# Tuning an antibody against Cas2

The starting design is an antibody Fv that lies across the strands of Cas2, a bacterial CRISPR-associated endoribonuclease, and reaches onto a neighboring helix. Every structure and binding outcome here is a computational prediction, not an experimental measurement.

Target: MYLLITYDVCTSSPSGAKRLRQVARICQNYGQRVQNSVFECLVEPAQFVSLQHQLLSVIDKELDSLRIYHLGNNYKRQIFCFGKVTSFEIEGELII

Starting design: VH: QVQLQQPGSELVRPGASVKLSCKASGYDISLLVTHWVKQRPGQGLEWIGNILPLVGNINYNEKFKRKATLTVDTSSNTAYMELSSLTSEDSAVYFCTVRMMAYWGQGTSVTVSS VL: DVVMTQTPLSLPVSLGDQASISCRSSQSLVNEDGFTDLHWYLQKPGQSPKLLIYKVSNRFSGVPDRFSGSGSGTDFTLKISRVEAEDLGVYFCSQYLNFTTTFGGGTKLEIK

Predicted starting complex, target first:
Amino acid sequence: MYLLITYDVCTSSPSGAKRLRQVARICQNYGQRVQNSVFECLVEPAQFVSLQHQLLSVIDKELDSLRIYHLGNNYKRQIFCFGKVTSFEIEGELII
Amino acid sequence: QVQLQQPGSELVRPGASVKLSCKASGYDISLLVTHWVKQRPGQGLEWIGNILPLVGNINYNEKFKRKATLTVDTSSNTAYMELSSLTSEDSAVYFCTVRMMAYWGQGTSVTVSS
Amino acid sequence: DVVMTQTPLSLPVSLGDQASISCRSSQSLVNEDGFTDLHWYLQKPGQSPKLLIYKVSNRFSGVPDRFSGSGSGTDFTLKISRVEAEDLGVYFCSQYLNFTTTFGGGTKLEIK
Repeated sequence: MYLLITYDVCTSSPSGAKRLRQVARICQNYGQRVQNSVFECLVEPAQFVSLQHQLLSVIDKELDSLRIYHLGNNYKRQIFCFGKVTSFEIEGELII
Repeated sequence: QVQLQQPGSELVRPGASVKLSCKASGYDISLLVTHWVKQRPGQGLEWIGNILPLVGNINYNEKFKRKATLTVDTSSNTAYMELSSLTSEDSAVYFCTVRMMAYWGQGTSVTVSS
Repeated sequence: DVVMTQTPLSLPVSLGDQASISCRSSQSLVNEDGFTDLHWYLQKPGQSPKLLIYKVSNRFSGVPDRFSGSGSGTDFTLKISRVEAEDLGVYFCSQYLNFTTTFGGGTKLEIK
């Protein structure tokens, strides 16, 4: 499974800097940073479950946002969105 | 299955420009970082730059910043690299590669000849 | 600029030998998150490079366990425990810092 992971951590909050570092370190175990808050990850299905669980245990769902673009076969993509909902439209399947 | 399709060769004249294509199949190219790599005959690999269309991010090797221009056409699922002001030093094989450089095209052999 | 230096330039072997290829960087490859993006590739004649090892020591899918990577900071090693004919070609290391990549000059693994 190939993933593009984007995140926006509220760094103005009390624990924001810590959460930002923790998200990056979790992603580093599964992939490579391609922009400041963007990772490209390669995972097996069991690793995806673990990765998602780890990220959800760190983010603040009221302050932060997390998007996981699952790169599927035949250009099908699924978008997994967690935390603060942005005002921009999201193409594909939305799962909160 | 990820596949990257590149033309086999291009013959161009000095001072001209060439636009090299890298057509992705099996994935949406807007969600992958596409890298471009140069290899002159009998020489090693030189990284040219990369592009991630979803966030509009482009990075260049400083050596190539005035030589190469990276773009993506999402409607055709194709990455492009334009090389300008061609000289004999630009004669090389040019690869595109994705997924942390795990998947590579077959490369385009560019020959700059008068 | 991060300079990557590989040694040897040429490594003649007999089939079944151990092989060891060195890659050194001009600066530490440890990124801001404490990880090291040092990768190894094999390019066979007339082919595109293929990923073998990523992040120092992780074998890519389908890569035999006779390949191993090690090292830290500025010094890295690729080892092949028993060379097979399919292992012949040119090996490259690469580094990835600040969204850019530099390759080593290559090591040709060839028959004695």

Numbering is sequential along each chain. Antibody residues are marked heavy or light, and unmarked residues belong to Cas2.

Heavy Tyr27, Leu31, Leu32 and Leu54 cover a hydrophobic patch formed by Cas2's Leu4, Tyr69 and Leu71. Light Glu32 and Asp33 form salt bridges with Cas2's Arg33, while light Phe35 rests on the helix.

## Heavy L31E, light F35N

Q: Heavy Leu31 touches the hydrophobic patch and Arg77; light Phe35 touches Arg25, Gln28 and Asn29. What if both turn polar?

A: The mutant scores far below the start. No reliable pose emerges, though burying a charge in the patch is probably costly.

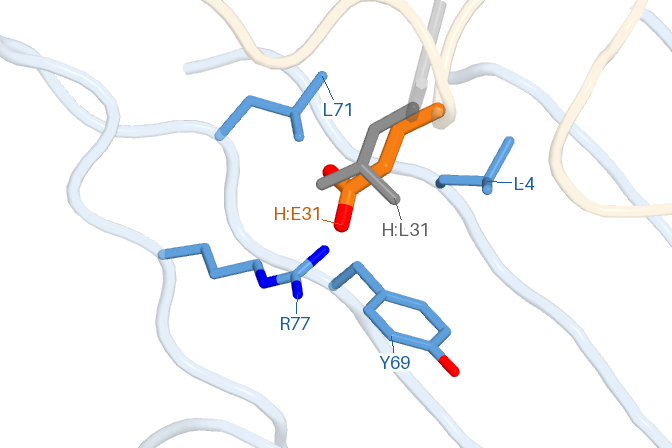
Heavy L31E overlaid on the earlier pose (old side chain gray, new orange), with Cas2's Leu4, Tyr69, Leu71 and Arg77 in blue. Throughout, dashed lines are the polar contacts of just the one model drawn; the text counts only contacts that most of the models share.

## Heavy V55R, light F99Y

Q: Heavy Val55 grazes Val38, and light Phe99 lies along Arg33 through Asn36. How do arginine and tyrosine compare?

A: The calculation strongly disfavors them. It cannot place this mutant with confidence, so contacts offer no explanation.

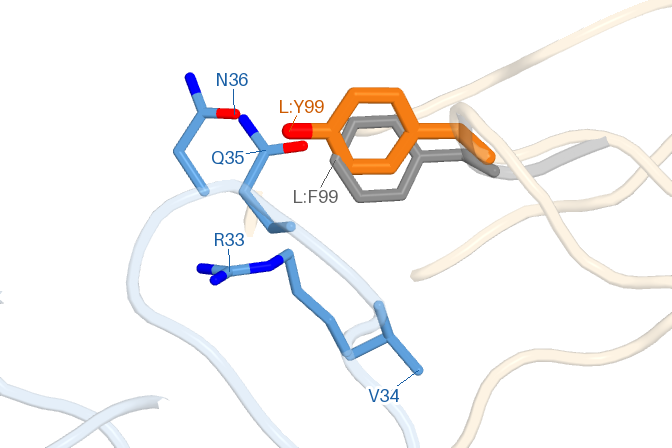
Light F99Y overlaid on the earlier pose, beside Arg33 through Asn36.

## Heavy D28E, heavy R99G

Q: Heavy Asp28 pairs with Arg77, and heavy Arg99 leans on Tyr2. What follows from lengthening the acid and removing the arginine side chain?

A: This mutant is favored and becomes the working design. Heavy Glu28 trades the salt bridge for contact with Tyr75, the heavy Gly99 backbone hydrogen-bonds to Tyr2, and heavy Leu52 reaches Leu4 and Val34. Shedding a bulky charge may let the chain settle.

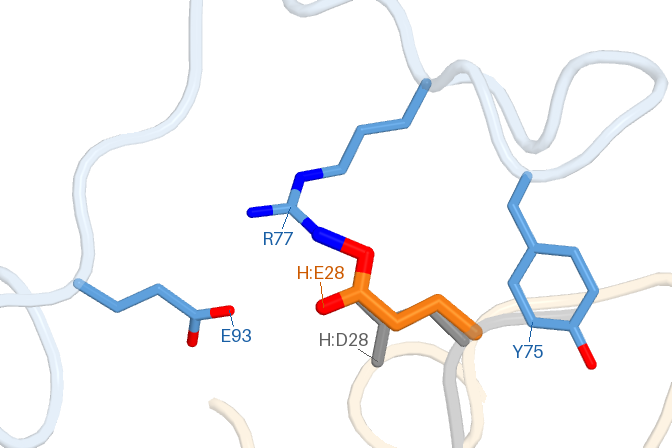
Heavy D28E near Tyr75 and Arg77.

## Heavy L54Y, light F99V

Q: Heavy Leu54 meets Leu4 and Tyr69; light Phe99 spans Arg33 to Gln35. What if one gains a ring and the other loses one?

A: The pair scores below the working design. Heavy Tyr54 adds contact with Thr6 and a hydrogen bond to Tyr69, but light Val99 hardly reaches its strand, and heavy Leu52 leaves Leu4. The lost packing probably outweighs the gains.

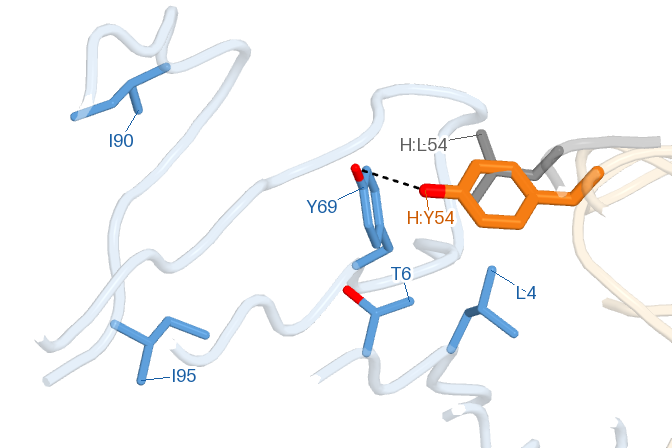
Heavy L54Y beside Leu4, Thr6 and Tyr69.

## Heavy E28D, heavy L31I

Q: Heavy Glu28 touches Tyr75, and heavy Leu31 covers Tyr69 and Leu71. Do close chemical relatives make a difference?

A: It is roughly a tie, so the working design stays. Heavy Asp28 regains the Arg77 salt bridge, while heavy Ile31 keeps both partners and adds Arg77. Contacts with that arginine may be worth little here.

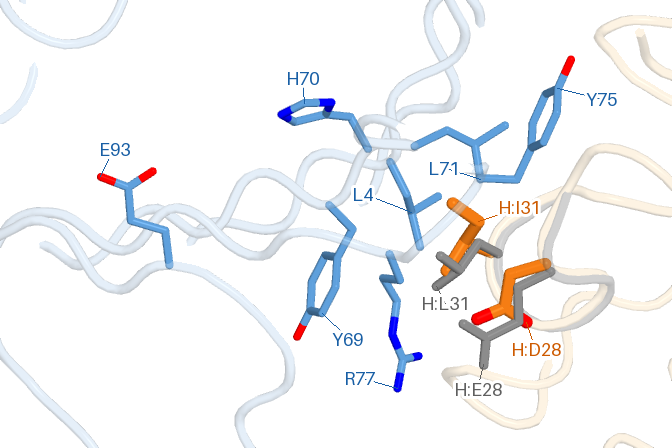
Heavy L31I and E28D near Tyr69, Leu71, Tyr75 and Arg77.

## Light Y96V

Q: Light Tyr96 sits against Gln32 and hydrogen-bonds to the Arg33 backbone. What does valine do here?

A: Valine scores above tyrosine and is carried forward. It keeps the Gln32 contact without the hydrogen bond. Elsewhere, heavy Tyr27 engages Leu71 and Gly72, while heavy Leu32 and heavy Leu54 lose some packing. The smaller side chain may allow the antibody to reseat.

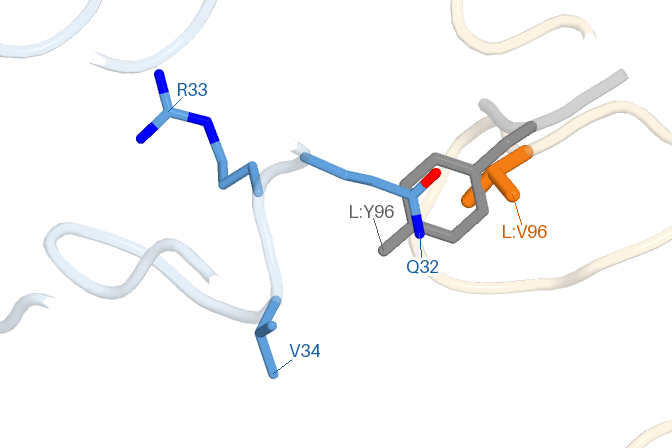
Light Y96V beside Gln32, Arg33 and Val34.

## Light D33M, light Y54Q

Q: Light Asp33 hydrogen-bonds to Gln28 and pairs with Arg33; light Tyr54, in the framework, touches Leu42. How do methionine and glutamine fare?

A: They are disfavored. Light Met33 shifts to Arg21, Ala24 and Arg25, and light Gln54 finds no lasting partner. The new helix packing probably fails to repay the lost salt bridge and ring contact.

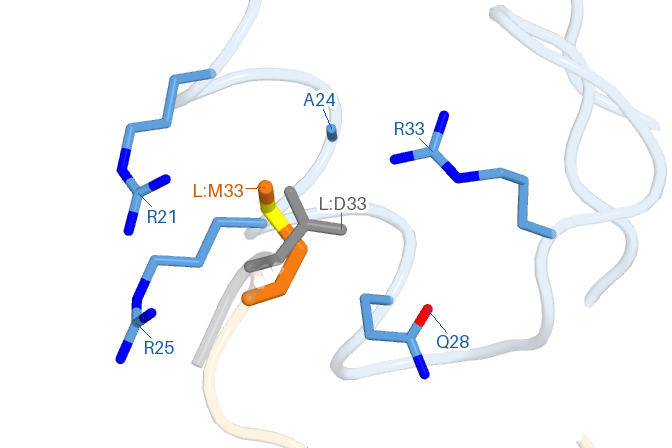
Light D33M with Arg21, Ala24, Arg25, Gln28 and Arg33.

## Heavy G99M, light H39S

Q: Heavy Gly99 only skims Tyr2, Glu40 and Leu42, while light His39 hydrogen-bonds to Gln32. What if the first grows and the second shrinks?

A: The calculation favors this mutant, making it the working design. Heavy Met99 packs against Tyr2 and Leu42, although the light chain gives up its Leu42 contacts and light Ser39 loses Gln32. Filling space with an uncharged side chain plausibly helps, but neither swap is tested alone.

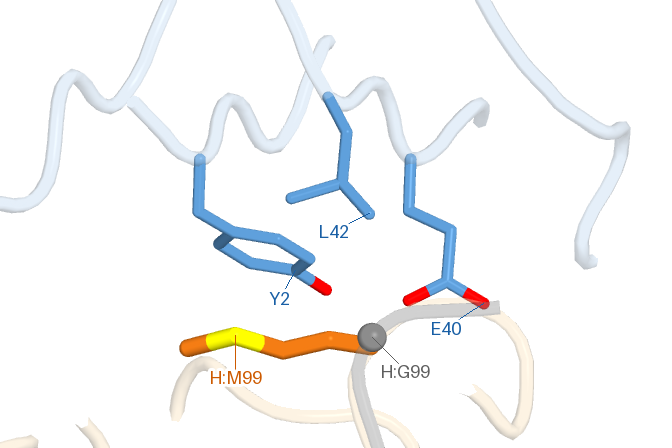
Heavy G99M beside Tyr2, Glu40 and Leu42.

## Heavy Y27L, heavy L52E

Q: Heavy Tyr27 runs along Leu71 to Asn73, bonding to the latter's backbone; heavy Leu52 touches Leu4 and Val34. What about leucine and glutamate?

A: The result falls far below the working design, with no dependable pose. A charge facing two nonpolar residues is one suspect, and the missing tyrosine is another.

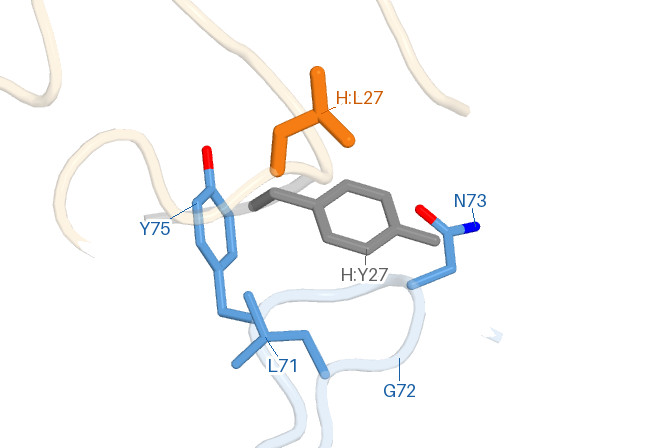
Heavy Y27L overlaid on the earlier pose, near Leu71, Gly72 and Asn73.

## Heavy V33A, light F35M

Q: Heavy Val33 contacts Val34 and Glu40, and light Phe35 covers Arg25, Gln28 and Asn29. What happens with alanine and methionine?

A: Together they are heavily disfavored. Heavy Ala33 makes only a backbone hydrogen bond to Glu40, and light Met35 retains just Gln28. Thinner packing at both sites is the likely cost.

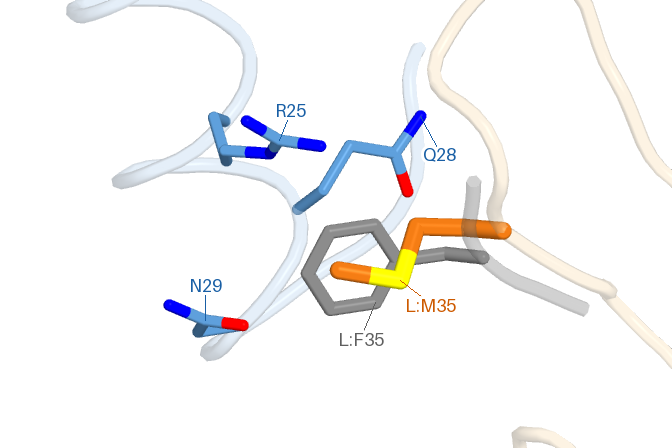
Light F35M against Arg25, Gln28 and Asn29.

## Heavy L32F, light V96A

Q: Heavy Leu32 touches Tyr2, and light Val96 touches Gln32. What comes of enlarging one and trimming the other?

A: This mutant scores far lower. Heavy Phe32 adds Leu3, Leu4, Glu40 and Leu71, but heavy Leu52 loses both partners and light Ala96 scarcely reaches Gln32. The ring may displace its neighbors, and alanine may be too small.

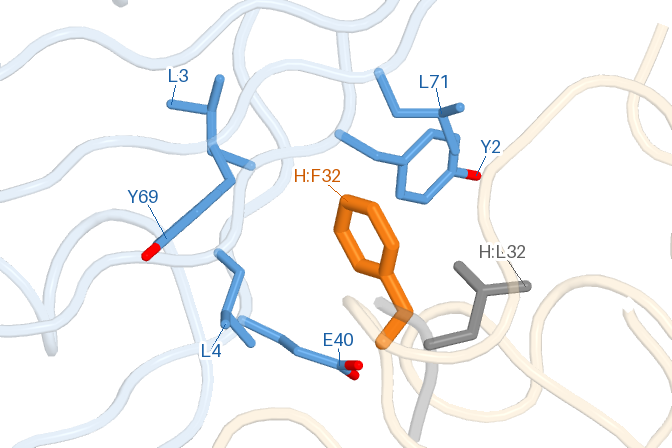
Heavy L32F among Tyr2, Leu4, Glu40 and Leu71.

## Heavy M100H

Q: Heavy Met100 nestles against Gly31, Gln32, Glu40 and Leu42. How does histidine compare?

A: The calculation disfavors it by a wide margin. Heavy His100 gains Cys41 and hydrogen bonds to Glu40 but loses Leu42, and heavy Leu52 leaves Val34. This site seems to suit a flexible, nonpolar chain better than a polar ring.

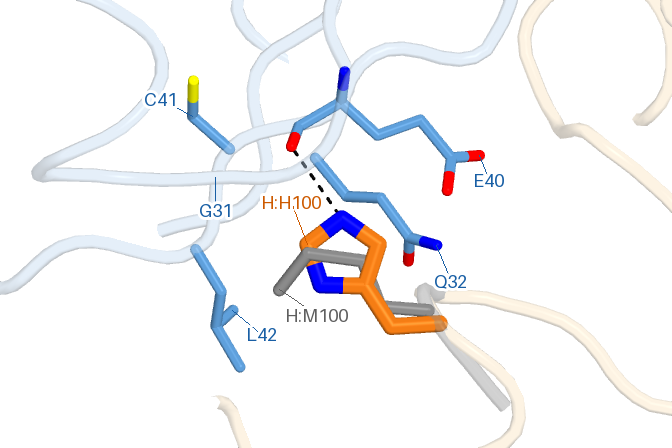
Heavy M100H with Gly31, Gln32, Glu40, Cys41 and Leu42.

## Heavy V33P, heavy V55L

Q: Heavy Val33 rests on Val34 and Glu40; heavy Val55 brushes Thr6, Gln35 and Val38. What do proline and leucine bring?

A: They score far below the working design. Heavy Leu55 settles on Val38, but heavy Pro33 loses Glu40, and nearby contacts with Val34, Tyr69 and Leu71 drop away. Proline may distort the loop.

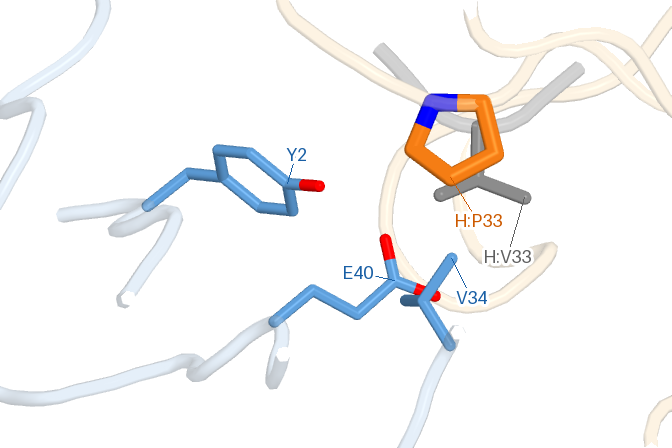
Heavy V33P near Tyr2, Val34 and Glu40.

## Heavy L32A, heavy V33A

Q: Heavy Leu32 meets Tyr2, and heavy Val33 meets Val34 and Glu40. What if both become alanine?

A: The double swap is disfavored. Heavy Ala32 still reaches Tyr2, while heavy Ala33 exchanges its packing for a backbone hydrogen bond to Glu40, probably a poor trade.

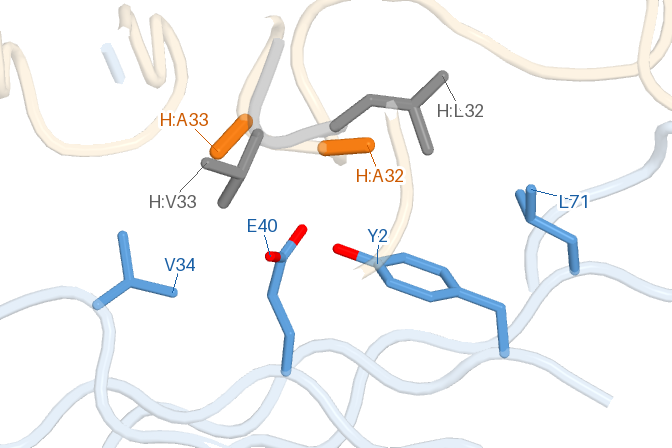
Heavy V33A and L32A near Tyr2, Val34 and Glu40.

## Heavy L31V

Q: Heavy Leu31 spans Tyr69 and Leu71. Does removing one carbon matter?

A: Valine scores below leucine. It holds Leu71 but appears too short for Tyr69, and heavy Leu52 also slips off Val34.

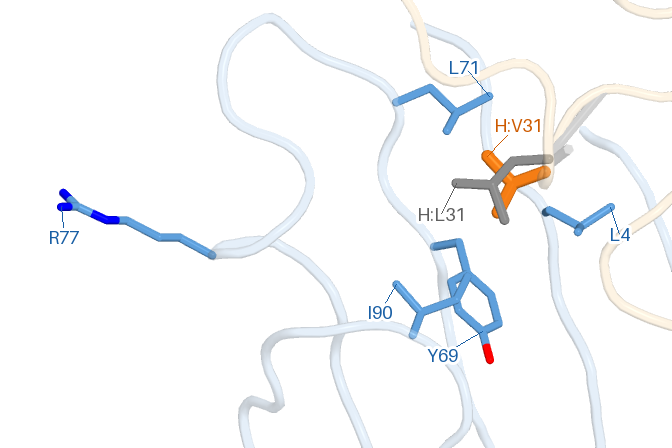
Heavy L31V beside Leu4, Tyr69 and Leu71.

## Heavy N59F, light D37L

Q: Heavy Asn59 grazes Val34, and light Asp37 lies against Gln32. What if both turn hydrophobic?

A: The pair is strongly disfavored. Heavy Phe59 reaches Gln35 and light Leu37 keeps Gln32, but light Lys55 loses a hydrogen bond to Gln28 and heavy Leu52 loses Val34. The aspartate may help position that lysine.

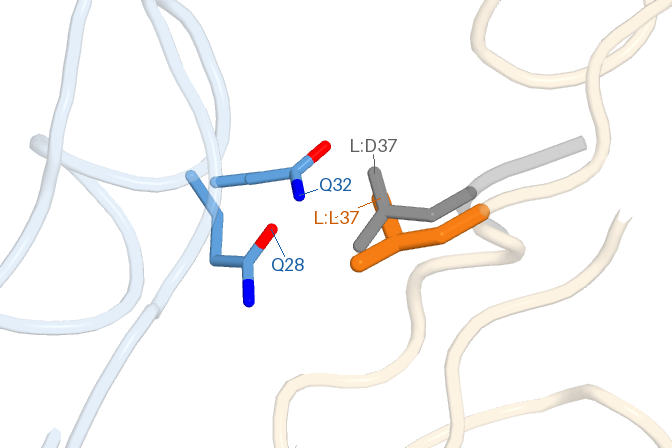
Light D37L near Gln28 and Gln32.

## The final design

The best design carries heavy D28E, heavy R99M (by way of glycine), light H39S and light Y96V. It scores far above the start, with a confidently predicted interface.

Final design: VH: QVQLQQPGSELVRPGASVKLSCKASGYEISLLVTHWVKQRPGQGLEWIGNILPLVGNINYNEKFKRKATLTVDTSSNTAYMELSSLTSEDSAVYFCTVMMMAYWGQGTSVTVSS VL: DVVMTQTPLSLPVSLGDQASISCRSSQSLVNEDGFTDLSWYLQKPGQSPKLLIYKVSNRFSGVPDRFSGSGSGTDFTLKISRVEAEDLGVYFCSQVLNFTTTFGGGTKLEIK

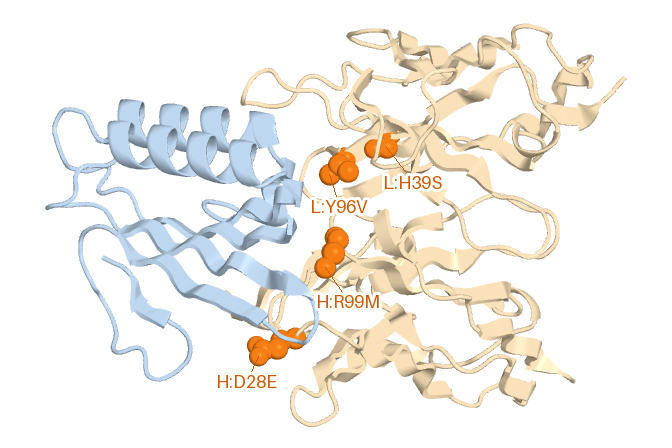
The final complex, with Cas2 pale blue, the antibody pale orange and changed side chains as orange spheres.

## What Cas2 wants from a binder

The predictions favor well-fitted nonpolar side chains across the strands: leucines at heavy 31, 52 and 54 on the hydrophobic patch, valine at heavy 33 on Val34, and methionines at heavy 99 and 100 around Leu42. Beside Gln32, compact valine suits light 96. The favored design also keeps aromatic rings at heavy 27, light 35 and light 99, along with acids at light 32, 33 and 37 around Arg33 and Gln32.

The calculations argue against adding charge over the patch, shortening side chains that already fit, or removing those rings and the acids at light 33 and 37, though much of this evidence comes from paired swaps. Extra hydrogen bonds or bulk tend not to improve predicted binding when existing packing is lost in exchange.